The target is a phosphatase from Sphingomonadales.

Target sequence: MDGPDPRGIHAWQRIDESMTTSGSLVDADLEEVAALGTRHVIDLAPRQHELSLKDEGEKLKLLGIGYTLIEVPFNKPTEQHYLCFVAALEQAPRPVHLHCVYNFRVSAFLYRYHIECGMDAREAHAIMREHWSPENSDHPAAQPWKAFIERTSQAHQLRSTG

Starting nanobody, numbered sequentially along the chain: QVQLVESGGGLVQAGGSLRLSCTASGRTFGLIITAWFRQAPGKERDRVSAIELYEGYTWYHDSVKGRFTISRDNAKNTVYLQMNSLKPEDTAVYYCAAEDYWSGAESGGYDYWGQGTQVTVSS

Computed backbone of the complex, before any changes:
Amino acid sequence: MDGPDPRGIHAWQRIDESMTTSGSLVDADLEEVAALGTRHVIDLAPRQHELSLKDEGEKLKLLGIGYTLIEVPFNKPTEQHYLCFVAALEQAPRPVHLHCVYNFRVSAFLYRYHIECGMDAREAHAIMREHWSPENSDHPAAQPWKAFIERTSQAHQLRSTG
Amino acid sequence: QVQLVESGGGLVQAGGSLRLSCTASGRTFGLIITAWFRQAPGKERDRVSAIELYEGYTWYHDSVKGRFTISRDNAKNTVYLQMNSLKPEDTAVYYCAAEDYWSGAESGGYDYWGQGTQVTVSS
Repeated sequence: MDGPDPRGIHAWQRIDESMTTSGSLVDADLEEVAALGTRHVIDLAPRQHELSLKDEGEKLKLLGIGYTLIEVPFNKPTEQHYLCFVAALEQAPRPVHLHCVYNFRVSAFLYRYHIECGMDAREAHAIMREHWSPENSDHPAAQPWKAFIERTSQAHQLRSTG
Repeated sequence: QVQLVESGGGLVQAGGSLRLSCTASGRTFGLIITAWFRQAPGKERDRVSAIELYEGYTWYHDSVKGRFTISRDNAKNTVYLQMNSLKPEDTAVYYCAAEDYWSGAESGGYDYWGQGTQVTVSS
């Protein structure tokens, strides 16, 4: 991934040389995301969210960037949402950018993914808590996320027990 | 860079109602959660209710469920707390507080606080 981190993209985080995360994007952000060499965007925010960028997928396509939408209602993250996220993330060309509204959904989803990929728990937690800590969150609908981040996926369970 | 101003406090008889307002000014784009806290003399400050400003999720302390309603008017940068069936135990200074997504704070919590408004419920 080429170039410095953007200064104006909400809740920006560089995970590594191939993966970045953020909150919602605006029109001015798309050129910066493209300039980093980003090949694909995975968006976990509901399309009707007030902060969602209109026609985001079409705008990204004009920049040569793929787009996957997995709408996660904040009060009800599900195992199916997570399994779709893992599939999309593993199939996406790199560099990949992940975003939602506040980088809360993405931070929690990525925490589970990092744990299931064998990342040290302290490191995975440090990455997540840069933008969100479900355990300490004041978000009115945070409660389901405390259990969500501790689950192990069915696909991971099958691989781990095999 | 954000200022919060509460209004609507006062003296009311038990069983009565008040509506508190919290109006935000300045760089309000980054505000994501607004909450009402209250503090009675000699007591800890307690969170009474909270609202997430864009999807509208709400939370209420058990002591106020069914009596208090939090709502928002984003066009006016204002959050309301409708307090019905007031009891003497609701007497406190009420503060609004807001969480800022842009603050750079590493931990959660409320970045901005209002000056407080007194609510007094007489028996």

All structures and binding effects here were computed, not measured, and could be mistaken.

## Trial 1

With I33K, predicted affinity fell sharply. The binder's Ile33, in CDR1, had rested against the target's His139 and Pro140, and with lysine there the binder could not be placed reliably. A long, charged side chain probably made a poor cover for those rings. The starting design remained the parent sequence.

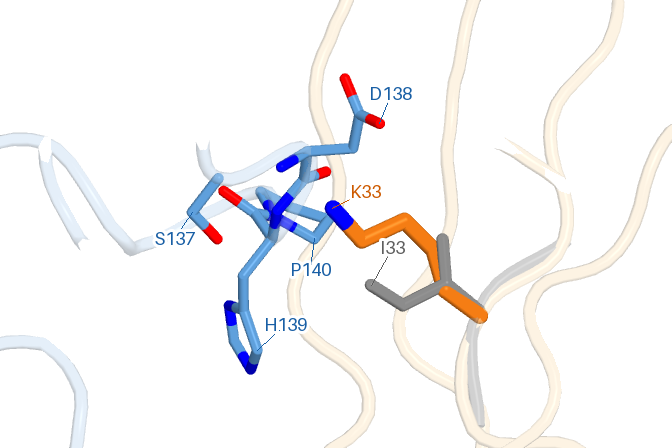
I33K, overlaid on the parent's pose near target Ser137, Asp138, His139 and Pro140, with the old side chain gray, the new one orange and target residues blue. In every panel, a dashed line is a polar contact in that particular model; the text counts only contacts that most of the models share.

## Trial 2

Y57D + W102L + G109T was predicted to be harmless, though no improvement. In CDR2, Tyr57 had hydrogen-bonded to the backbone of target Phe74 and touched Phe74, Asn75, His139 and Ala141. Aspartate reached only Asn75 and Ala141, but its new hydrogen bond to Asn75 may have compensated. In CDR3, leucine took over tryptophan's contact with target His10, while Thr109 made no lasting contact. The parent sequence was kept.

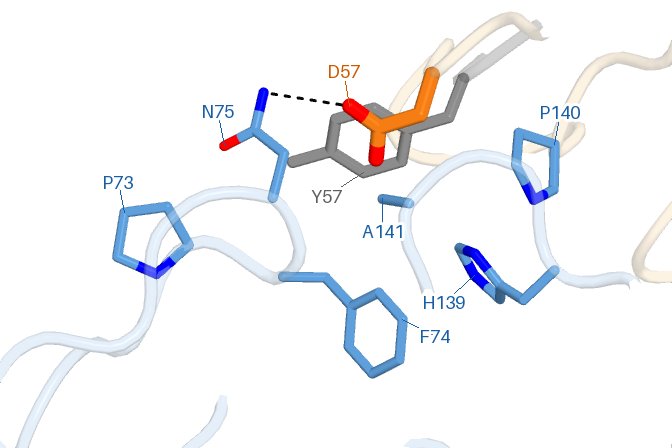
Y57D beside target Phe74, Asn75, His139 and Ala141.

## Trial 3

E52H was predicted to be very harmful and was dropped. Glu52, in CDR2, had hydrogen-bonded to the target's Tyr102 and lain against that residue, His139 and Pro140. The variant had no dependable binding pose. A rigid, mostly neutral imidazole presumably could not stand in for a flexible carboxylate among these rings.

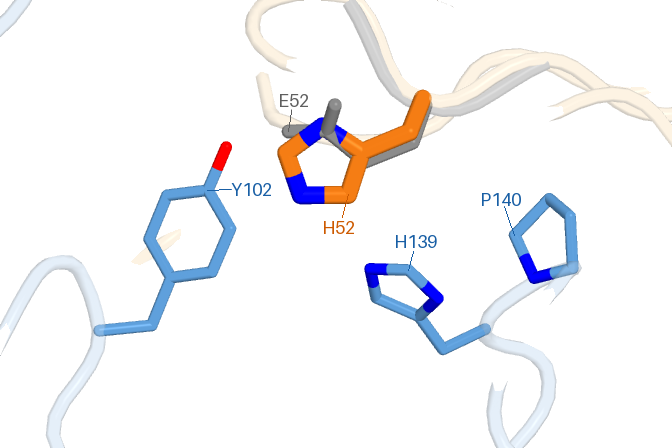
E52H, overlaid on the parent's pose, with target Tyr102, His139 and Pro140.

## Trial 4

Predicted affinity held about level with T58I + Y101L. Position 58 in CDR2 only grazed target Pro140, whether threonine or isoleucine. In CDR3, Tyr101 had leaned on the target's His10, Ala11 and Tyr102, and leucine gave up just Ala11. At this stage, a nonpolar side chain seemed enough there. Neither mutation was carried forward.

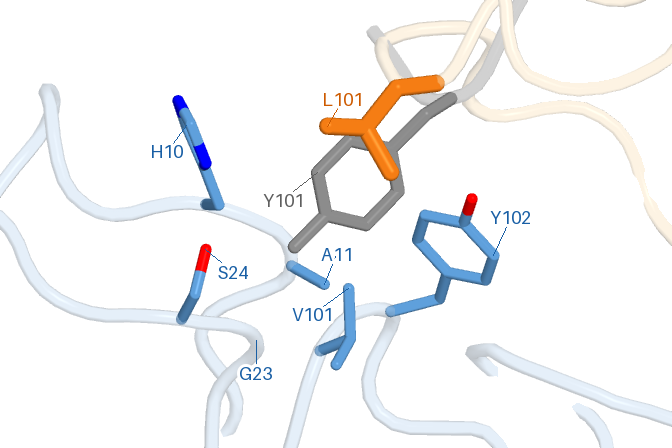
Y101L near target His10, Ala11 and Tyr102.

## Trial 5

W102Y + E106G + S107G, all in CDR3, was predicted to be helpful and became the parent sequence. The binder's new Tyr102 kept tryptophan's contact with target His10 and added a hydrogen bond to it. Gly106 gave up glutamate's salt bridge to target Arg129, yet both new glycines now brushed the target's Phe104, His131 and Trp132. Elsewhere, the binder's Glu99 was no longer close to the like charge of target Asp138.

The hydrogen bond, a more pliable loop or reduced repulsion could each have contributed, and the trial did not separate them.

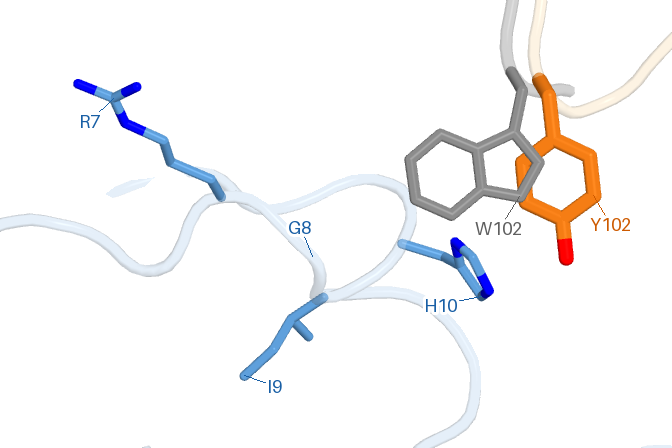
W102Y beside target Arg7, Gly8, Ile9 and His10.

## Trial 6

I33F + Y54Q + Y102D brought a steep fall in predicted affinity and was discarded. Ile33 had covered target His139 and Pro140, Tyr54 in CDR2 had lain along target His49, Glu50 and Leu51, and the binder's Tyr102 had bonded to target His10. No trustworthy pose emerged afterward. Crowding at position 33 or the exchange of aromatic rings for polar groups could have been responsible.

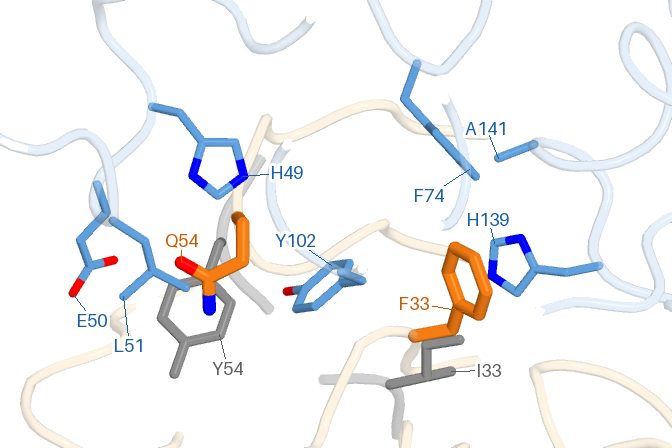
Y54Q and I33F with target His49, Glu50, Leu51, Tyr102 and His139.

## Trial 7

E52T + Y54R + Y110L was predicted to be severely harmful, so the parent sequence stood. The mutations shortened the side chain that bonded to target Tyr102, put a positive charge at the site facing target Leu51, and removed the CDR3 hydroxyl that by now hydrogen-bonded to target Asp138. The resulting complex was too uncertain to show which change mattered most.

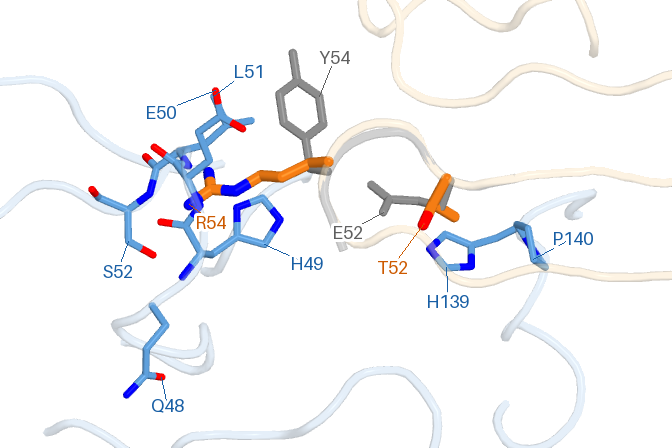
Y54R and E52T, overlaid on the parent's pose, near target His49, Glu50, Leu51, His139 and Pro140.

## Trial 8

Predicted affinity fell with A50G + Y102F + G108P, and the set was not kept. The binder's Phe102 still met target His10 but lacked the hydroxyl for a hydrogen bond. Position 50 in CDR2 skimmed target Pro140 as before, and Pro108 in CDR3 made fuller contact with target Asn136 than glycine had. The missing bond was a plausible cause, though proline could also have constrained the loop unfavorably.

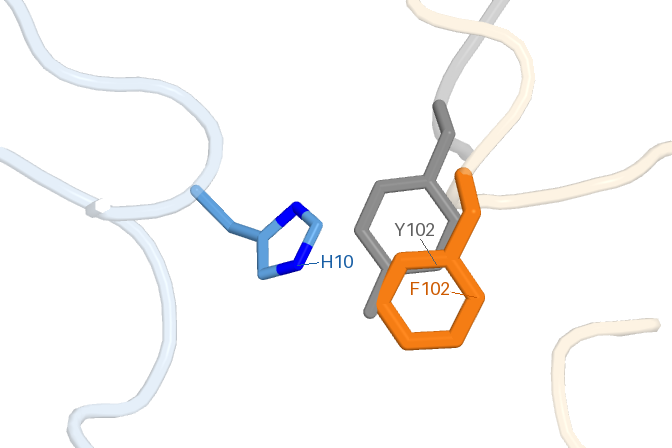
Y102F next to target His10.

## Trial 9

For E55H + W59F + Y102V, predicted affinity dropped a long way. In CDR2, Glu55 had touched target His49 and formed a salt bridge with target Arg105, while Trp59 had sat against target Pro140. The mutations took away that negative charge, shrank that ring and removed the hydroxyl facing target His10. The losses may have added up, but without a credible pose they could not be weighed separately. The parent sequence was unchanged.

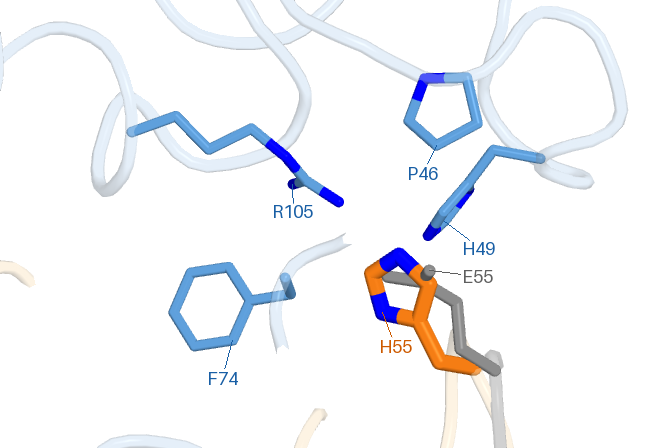
E55H, overlaid on the parent's pose, with target Pro46, His49, Phe74 and Arg105.

## Trial 10

With Y54L + G108S, predicted affinity rose, and both mutations entered the parent sequence. Where Tyr54 had lain along the target's His49, Glu50 and Leu51, leucine nestled against its Leu51, Val101 and Tyr102 and made a backbone-to-backbone hydrogen bond with Glu50. A branched, nonpolar side chain seemed well suited to that hydrophobic patch.

Ser108 also made firmer contact with target Asn136, so the credit could not go to leucine alone. In the framework, Arg72 gained a salt bridge to target Glu50, while Arg47 lost its own to target Asp138.

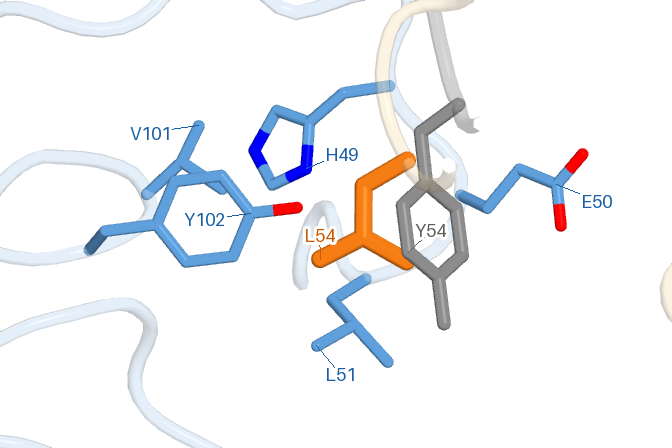
Y54L among target His49, Glu50, Leu51, Val101 and Tyr102.

## Trial 11

G30S was predicted to be helpful and was carried forward. Neither glycine nor serine at this CDR1 position touched the target consistently. Elsewhere, the binder's Ala105 gained contact with target Phe104, and Ile33 lost contact with target His139. These shifts did not clearly explain the gain. Serine may have acted indirectly, by limiting the shapes the loop could take.

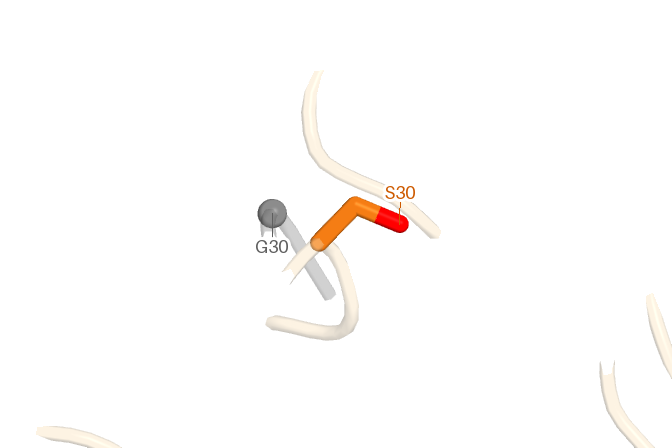
G30S, with no target residue near enough to be drawn.

## Trial 12

E52D + Y101L produced a large fall in predicted affinity and was rejected. The shorter Asp52 preserved glutamate's contacts and even added a hydrogen bond to target His139.

Position 101 lost much more. By now, Tyr101 touched the target's His10, Tyr102 and Phe104, and hydrogen-bonded to His131 and to the backbones of Tyr102 and His131. Leucine touched only target Ala11 and Tyr102, with none of those bonds. The mutation tolerated in trial 4 had probably become costly as tyrosine's role grew, although a penalty from Asp52 could not be excluded.

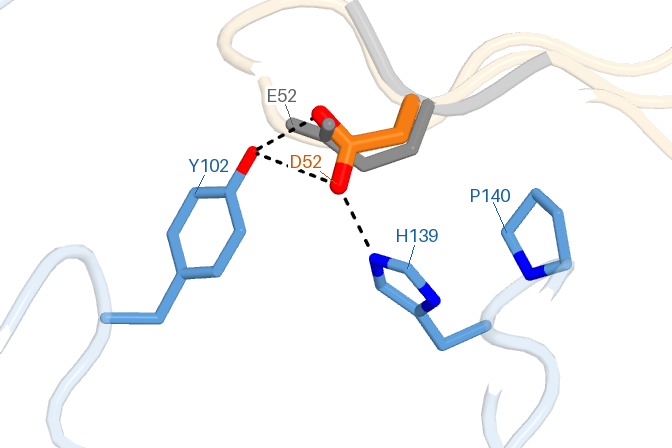
E52D with target Tyr102, His139 and Pro140.

## Trial 13

I33L + Y101L was predicted to be highly harmful, leaving the parent sequence in place. Ile33 had been touching target Asp138 and Pro140, and leucine, the same size but differently branched, retained only Asp138. Leu101 again lost tyrosine's hydrogen bonds and held on to just the target's Tyr102. The recurrence pointed to the value of Tyr101, but the lost contact with Pro140 may also have counted.

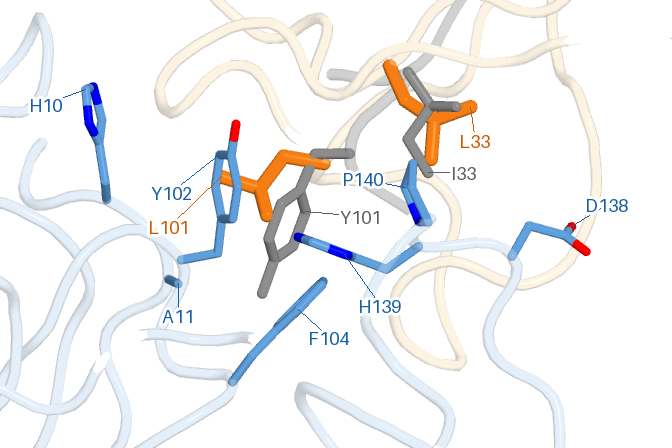
Y101L and I33L near target His10, Tyr102, Phe104, Asp138 and Pro140.

## Trial 14

Predicted affinity plunged with I33K + W59F + G107H, and none of them was adopted. Ile33 and Trp59 had both rested on target Pro140, while Gly107 had lightly touched target Asn136 and Asp138. As in trial 1, no convincing pose was found. Lysine might have been enough to cause this again, despite the opposite charge of nearby Asp138, so little could be learned about its companions.

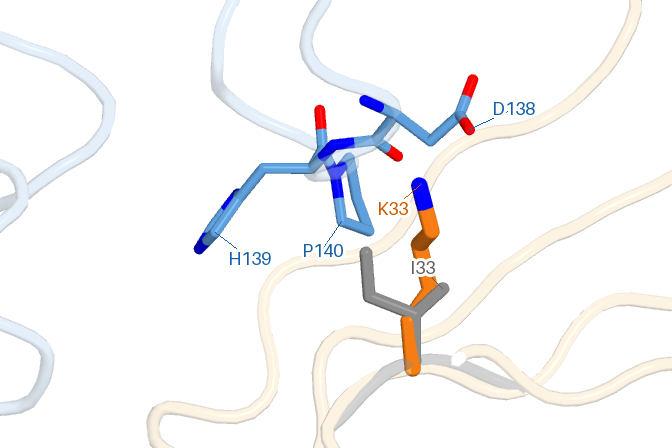
I33K, overlaid on the parent's pose, beside target Asp138, His139 and Pro140.

## Trial 15

I32K + Y101R + G104F was predicted to be strongly harmful and was set aside. Ile32, in CDR1, had lain against the target's Tyr102 and Phe104, but neither Lys32 nor Arg101 kept any stable hold on the target. In CDR3, the new phenylalanine pressed against target Phe104, His131 and Trp132, where glycine had made only glancing contacts. That evidently did not make up for the losses, which included Glu52's hydrogen bond to target Tyr102. Positive charges were probably a poor match for this aromatic surface.

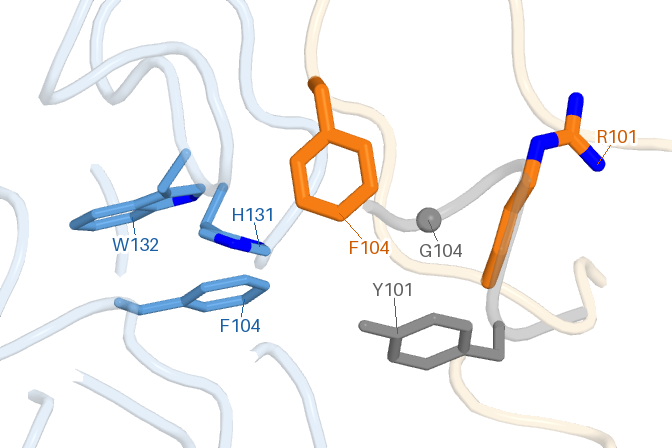
G104F and Y101R, with the old binder overlaid on the new pose, near target Phe104, His131 and Trp132.

## The resulting design

The best design was the parent sequence established in trial 11, carrying G30S + Y54L + W102Y + E106G + S107G + G108S. Its predicted affinity was far above that of the start, and its interface was modelled with confidence.

Final sequence: QVQLVESGGGLVQAGGSLRLSCTASGRTFSLIITAWFRQAPGKERDRVSAIELLEGYTWYHDSVKGRFTISRDNAKNTVYLQMNSLKPEDTAVYYCAAEDYYSGAGGSGYDYWGQGTQVTVSS

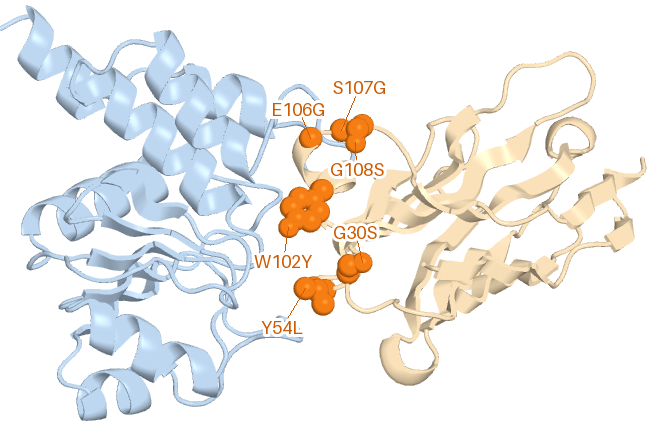
The whole final complex, with the target pale blue, the binder pale orange and side chains that differ from the start as orange spheres.

## What this target wants

The predictions favored a binder that covered the target's Tyr102 and Phe104 and its Asp138–Pro140 loop with well-fitting, largely nonpolar side chains. Ile32 served the first patch, Ile33 and Trp59 the second, and Leu54 lay between target Leu51 and Tyr102.

Polar groups were favored where they had partners: Glu52 with target Tyr102, Glu55 with target Arg105, and Tyr101 with target His131 and the nearby backbone. Tyr57 bonded to the backbone of target Phe74, although a variant with aspartate there was tolerated. The favored sequences also had serine at positions 30 and 108, glycine at 106 and 107, and tyrosine at 102, though that residue's bond to target His10 was not among the final design's main contacts.

The clearest things to avoid were lysine at binder position 33 and histidine at 52, each predicted to be very harmful alone. Combined mutations also argued for caution with other replacements at those positions, with positive charge at 32, 54 or 101, and with removing Tyr101 once its hydrogen bonds had formed.